How can a small protein grip a surface where greasy side chains lie among charged and polar ones, and where helices run beside a strand? That is the problem posed by this site on the cell envelope integrity inner membrane protein TolA. Nothing here has been measured: all structures and all effects on binding come from computation.

The target sequence: MNRKVYLLAATLLIGCQGNDQQSQKQKQEFRVVNSWANDFINAVMGDFSDINEYAGRSCTIRVHQPKGSHKITGMRVVEGDTRLCIAATKAIQAASDKGVLPLTPGPVGEEFPLDINP

The starting design, a 79-residue minibinder and our first running best: DEEPVLTISPKPMTDEEIDKIVEEAKKKFKEAGLPEEGEKYEKEIKELVKEAREEGERPPKIMIYFYFKVMFKEALKQQ

The two are predicted to dock like this:
Amino acid sequence: MNRKVYLLAATLLIGCQGNDQQSQKQKQEFRVVNSWANDFINAVMGDFSDINEYAGRSCTIRVHQPKGSHKITGMRVVEGDTRLCIAATKAIQAASDKGVLPLTPGPVGEEFPLDINP
Amino acid sequence: DEEPVLTISPKPMTDEEIDKIVEEAKKKFKEAGLPEEGEKYEKEIKELVKEAREEGERPPKIMIYFYFKVMFKEALKQQ
Repeated sequence: MNRKVYLLAATLLIGCQGNDQQSQKQKQEFRVVNSWANDFINAVMGDFSDINEYAGRSCTIRVHQPKGSHKITGMRVVEGDTRLCIAATKAIQAASDKGVLPLTPGPVGEEFPLDINP
Repeated sequence: DEEPVLTISPKPMTDEEIDKIVEEAKKKFKEAGLPEEGEKYEKEIKELVKEAREEGERPPKIMIYFYFKVMFKEALKQQ
């Protein structure tokens, strides 16, 4: 991309940097949410040692986790295999009871769906 | 649904699964008249996935869809 010769090259750069800054903001938001998602998954997997016994099954659970809390305060099974959903609820509750669930980042609301797909 | 959906799975996505999701997203960009934004999306998501892997993280399926939704919504607003 061509660069403006002086501060008005900064105007073209601001156009490109404005698009780049929106892109960098989106990338940073991705990194924050991605890091949280990985931590959450690892915390639940730590209490889900038998998850592979449910291979090929699915379960969707909506959870409520208040901002600033490491604990789930509500869970609702939406759909899925009954045995997997019971096991998944137990694993999520165990992680919550241990306080190992990460704090929910700003872009993620206090209620969010979990898809368990061993 | 506009909310991120967190997928819990014992196995990481393969590169082939990632490529399939990316190609479907690019098709949606192309259908909306935004093929250049689709190419930008592909470049950026692959960079982010590589970056996450280098830090020892799994590339979670939901984050690939999340980034598509954010970029697609923003690109439509620019039209």

What happens when the binder takes p.Glu47Tyr in helix 2 and p.Ile64Val in helix 3? The variant scores level with the running best, so neither mutation stays. Glu47 forms a salt bridge with target Lys27, whereas tyrosine only grazes target Arg31. Valine gives up Ile64's faint contact with target Phe30. Both original contacts seem dispensable, though the effects could offset each other.

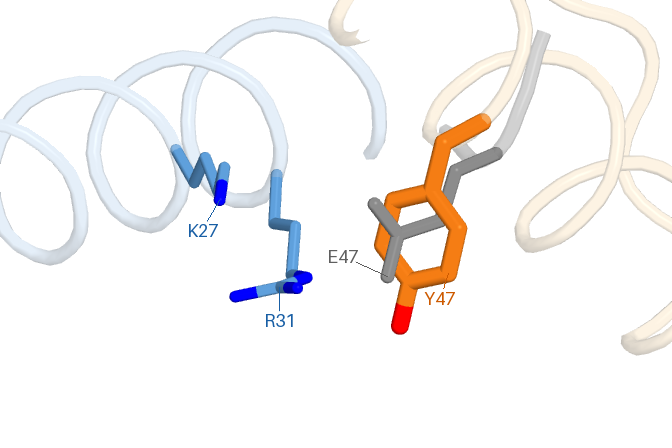
Binder p.Glu47Tyr, with the old side chain gray, the new one orange, and target Lys27 and Arg31 blue. Each close-up shows one of several predicted models, with close polar atoms joined by dashes; some don't hold up in repeat predictions, and the text doesn't count them.

How about p.Glu3Asp in the opening loop, with p.Ile45Leu in helix 2? Predicted binding hardly moves, and the start stands. The shorter acid keeps the salt bridge to target Arg62, and leucine rests on target Phe30 as isoleucine does.

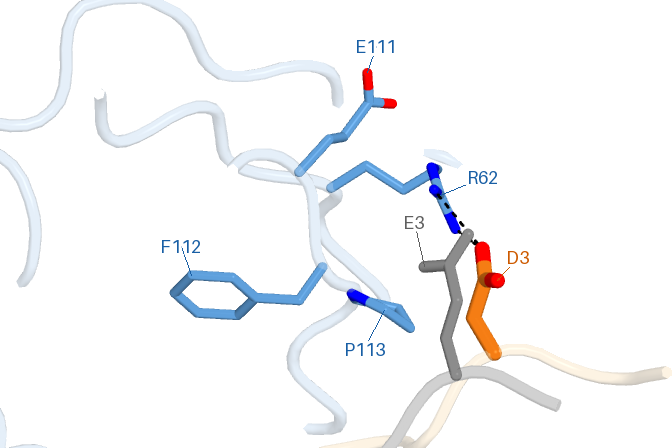
Binder p.Glu3Asp with target Arg62 and Pro113.

What does removing a hydroxyl from helix 3 with p.Tyr67Phe do? The score is about the same, and the mutation is set aside. Either ring lies against target Gln26, Lys27 and Phe30, suggesting that the hydroxyl adds little.

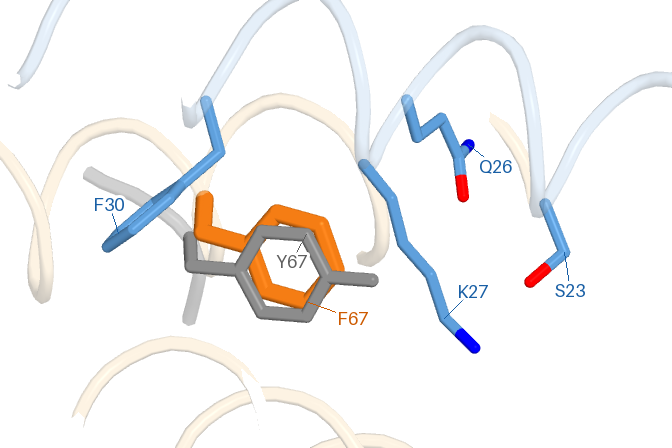
Binder p.Tyr67Phe with target Gln26, Lys27 and Phe30.

Does p.Glu74Asp, farther along that helix, matter? By the score it is a tie, leaving the running best unchanged. Packing against target Gln22 gives way to hydrogen bonds with target Gln22 and Gln26, which may merely replace bonds to water.

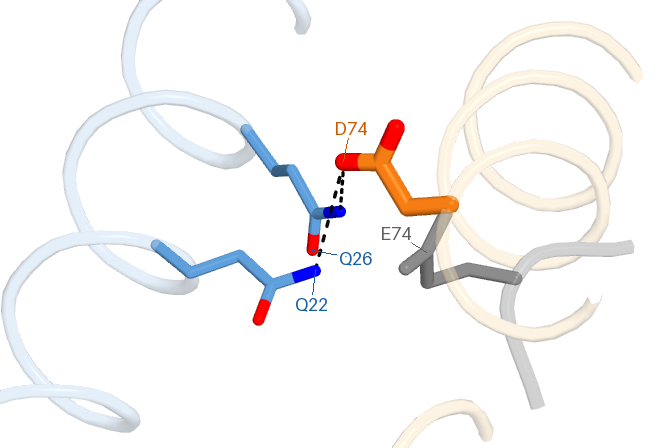
Binder p.Glu74Asp with target Gln22 and Gln26.

What if p.Glu3Leu makes that opening-loop position hydrophobic? This variant scores much like the start and is not kept. The salt bridge to target Arg62 and the contact with target Pro113 disappear, while leucine finds target Val108. Either the bridge is worth little or the new packing compensates.

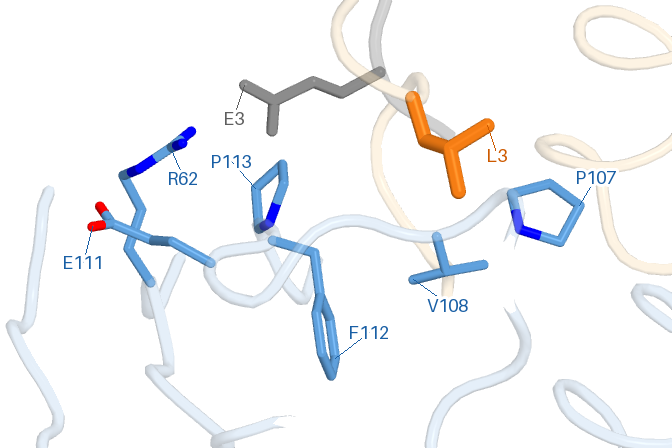
Binder p.Glu3Leu with target Arg62, Val108 and Pro113.

How does the same loop respond to p.Val5Phe? No real change in binding is predicted, so valine remains. Valine touches target Pro113 and Asp115, while phenylalanine, for all its bulk, retains only Pro113.

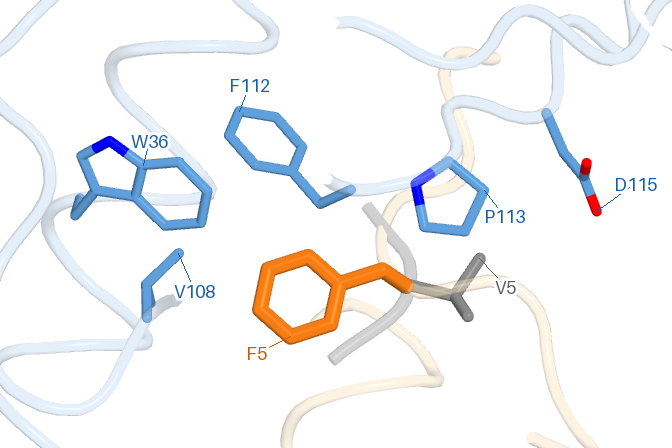
Binder p.Val5Phe with target Phe112, Pro113 and Asp115.

What comes of p.Phe66Leu in helix 3? It scores far above the start and becomes the running best. Phenylalanine lies against target Glu29, a charged partner for a greasy ring; leucine meets target Phe30 and Pro107 instead, plausibly a better hydrophobic match. The interface also adjusts elsewhere: binder Ile62 reaches target Trp36 and binder Glu57 bonds to target Ser35, while helix 2 loses some packing.

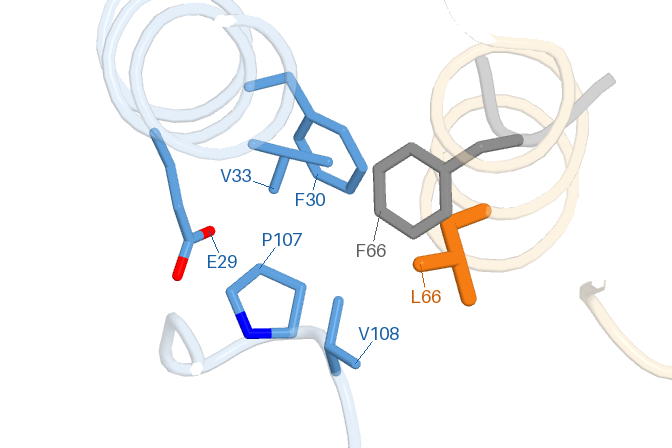
Binder p.Phe66Leu with target Glu29, Phe30 and Pro107.

What about reversing a charge with p.Glu57Lys, in the loop before helix 3? This is predicted to impair binding and is dropped. Lysine still leans on target Asn38 but loses the hydrogen bond to target Ser35. Glutamate accepts hydrogen bonds whereas lysine's side chain only donates them, which may explain the cost.

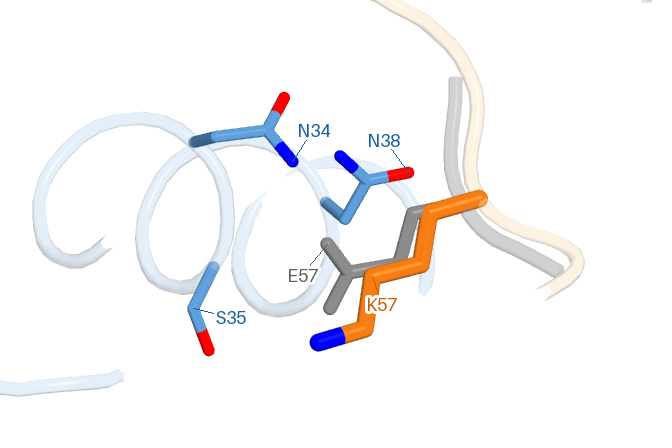
Binder p.Glu57Lys with target Asn34, Ser35 and Asn38.

How does p.Ile8Met fare in the binder's strand? It is far inferior by the score, so isoleucine stays. Backbone bonds to target Asp115 and Asn117 survive, as does most packing, with target Phe48 replacing Phe40 as a partner. Nearby, binder Pro10 loses target Ile51. These shifts hardly explain so large a drop; perhaps branched isoleucine suits the strand better than flexible methionine.

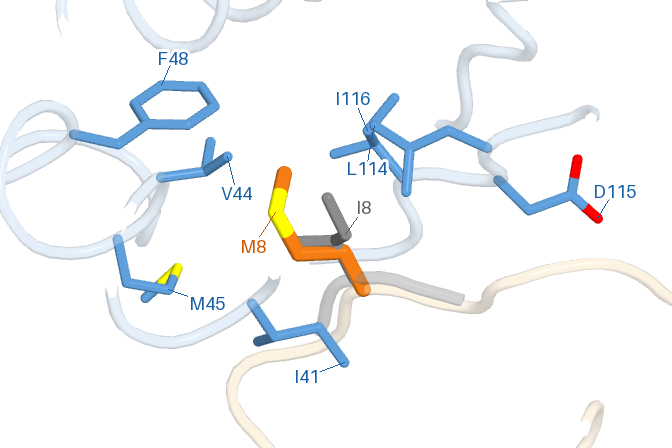
Binder p.Ile8Met with target Ile41, Val44, Met45, Phe48 and Ile116.

And p.Pro60Ser, just ahead of helix 3? It is predicted to improve binding and joins the running best. Proline simply rests against target Asn34 and Ala37. Serine offers a hydroxyl and a backbone NH, and hydrogen-bonds to Asn34 through both side chain and backbone. Binder Glu57 now bonds to that amide too, so satisfying it is a likely source of the gain.

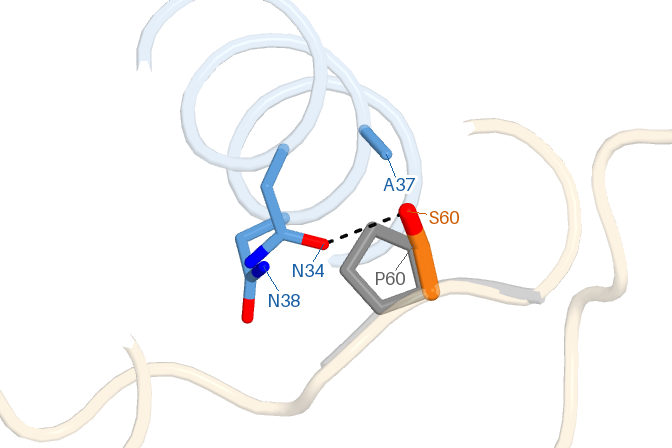
Binder p.Pro60Ser with target Asn34, Ala37 and Asn38.

What follows from p.Glu47Asp in helix 2 together with p.Met63Lys in helix 3? The pair scores far below the running best and is discarded. Beforehand, Glu47 pairs with target Lys27, and Met63 covers target Phe30 and Asn34; afterward, the binder cannot be placed reliably. Forcing a charge against Phe30 is a reasonable suspect, but neither mutation is tested alone.

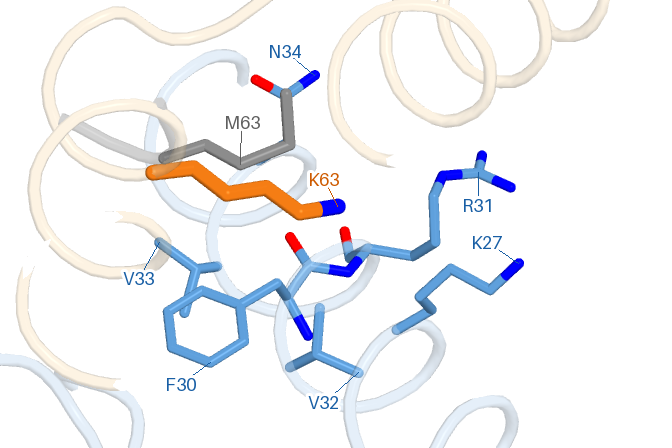
Binder p.Met63Lys, overlaid on the earlier design's pose, with target Phe30 and Asn34.

What if p.Tyr67Phe returns, accompanied by p.Pro4Leu in the opening loop? This variant is superior by the score, and both mutations carry forward. Leu4, like proline, only skims target Phe112 and Pro113, now brushing target Pro107 too. Phe67 leaves target Gln26 and Lys27 but keeps target Phe30, which binder Leu48 also regains. Although p.Tyr67Phe alone is neutral in the starting design, the background now differs, so neither mutation can claim the credit.

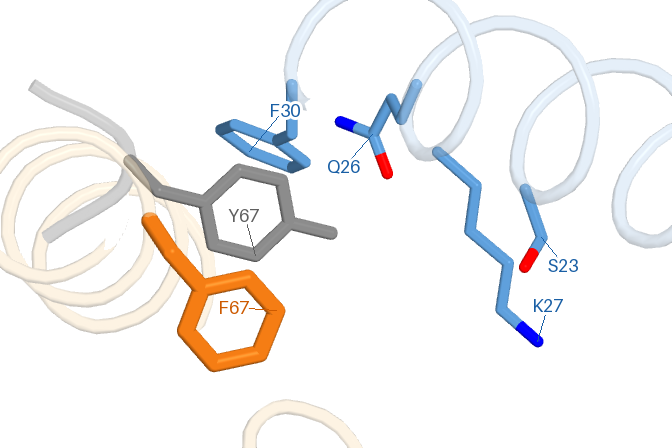
Binder p.Tyr67Phe with target Ser23, Gln26, Lys27 and Phe30.

How does the strand take p.Leu6Pro? The mutation is predicted to impair binding severely and is rejected. Leucine nestles among target Trp36, Ala37, Phe40 and Leu114 while its backbone pairs with target Pro113 and Asp115. Proline merely touches Pro113. Lacking a backbone NH, it probably disrupts strand pairing as well as giving up the packing.

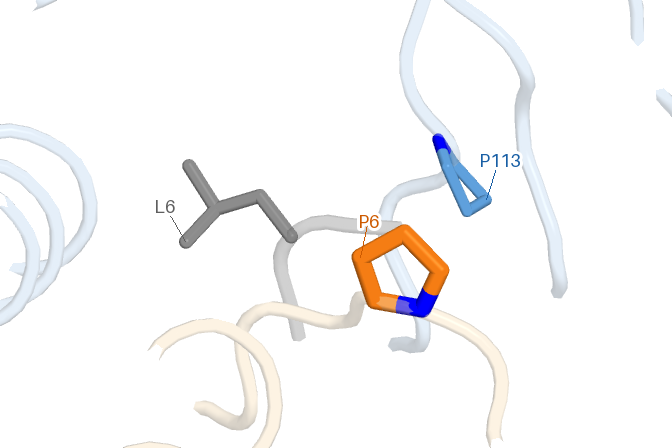
Binder p.Leu6Pro with target Pro113, the old binder overlaid on the new pose.

Does p.Phe67Val in helix 3 make a difference? The two designs score about equally, so phenylalanine stays. Valine still reaches target Phe30, although binder Met71 no longer does. An aromatic ring appears optional here.

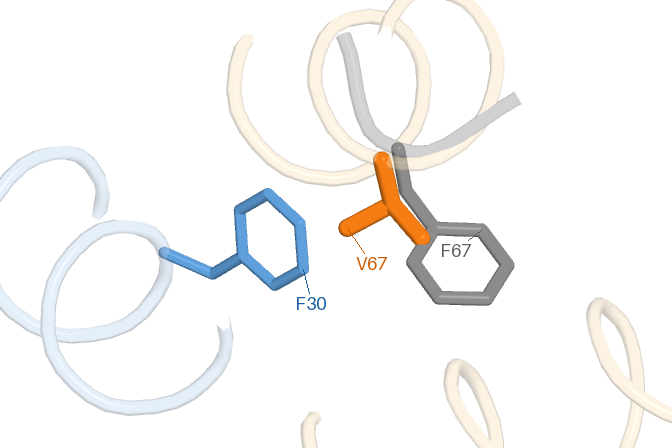
Binder p.Phe67Val with target Phe30.

What does p.Ala52Lys bring to helix 2? Predicted binding is essentially unchanged, and alanine is retained. Alanine scarcely reaches target Asn34, whereas lysine lies along both it and target Arg31. Repulsion from the positive arginine may cancel the extra packing.

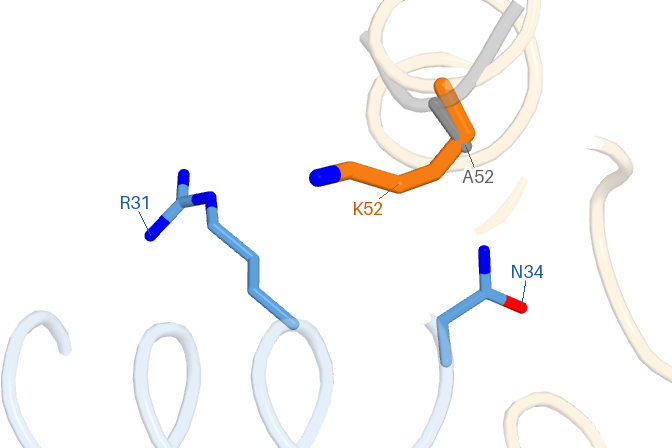
Binder p.Ala52Lys with target Arg31 and Asn34.

Where do p.Glu57Ile and p.Arg58Gly, both in the loop before helix 3, leave the design? It scores far below the running best, and neither is adopted. Isoleucine loses glutamate's hydrogen bonds to target Asn34 and Ser35, and glycine loses arginine's backbone bonds to target Asn34 and Asn38. Binder Ser60's backbone bond to Asn34 goes too. The loop probably slips from its polar partners, though the blame cannot be divided.

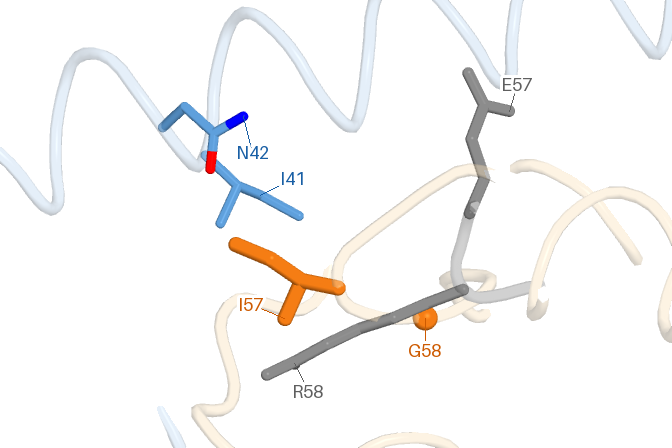
Binder p.Glu57Ile and p.Arg58Gly with target Ile41 and Asn42, the old binder overlaid on the new pose.

The best design overall carries p.Pro4Leu, p.Pro60Ser, p.Phe66Leu and p.Tyr67Phe, and scores far above the start, with a confidently predicted interface.

Its sequence: DEELVLTISPKPMTDEEIDKIVEEAKKKFKEAGLPEEGEKYEKEIKELVKEAREEGERPSKIMIYLFFKVMFKEALKQQ

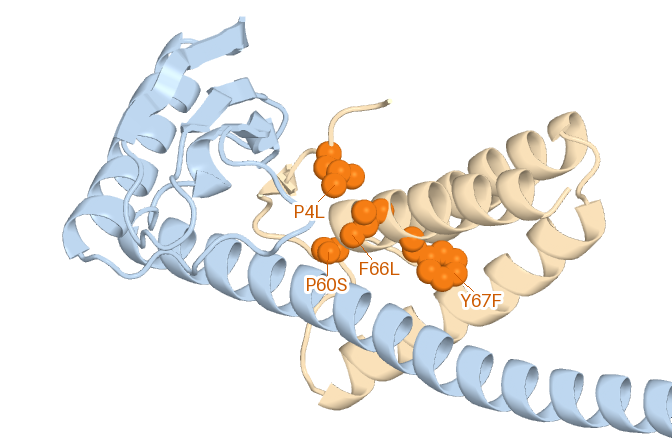
The final complex, with the target pale blue, the binder pale orange, and side chains that differ from the start as orange spheres.

What, then, does TolA want from a binder? The predictions favor a strand that pairs with the target backbone from Pro113 to Asn117, with binder Leu6 and Ile8 filling the hydrophobic surface around target Phe40. They favor a polar loop, with binder Glu57, Ser60 and the Arg58 backbone hydrogen-bonding among target Asn34, Ser35 and Asn38. They also favor nonpolar side chains around target Phe30: leucine rather than phenylalanine at binder position 66, alongside Met63 and either phenylalanine or valine at 67.

Binder positions 3, 5, 52 and 74 appear more forgiving. The changes to avoid are proline at 6, methionine at 8 and lysine at 57 and, on the evidence of paired mutations only, lysine at 63 or isoleucine and glycine at 57 and 58.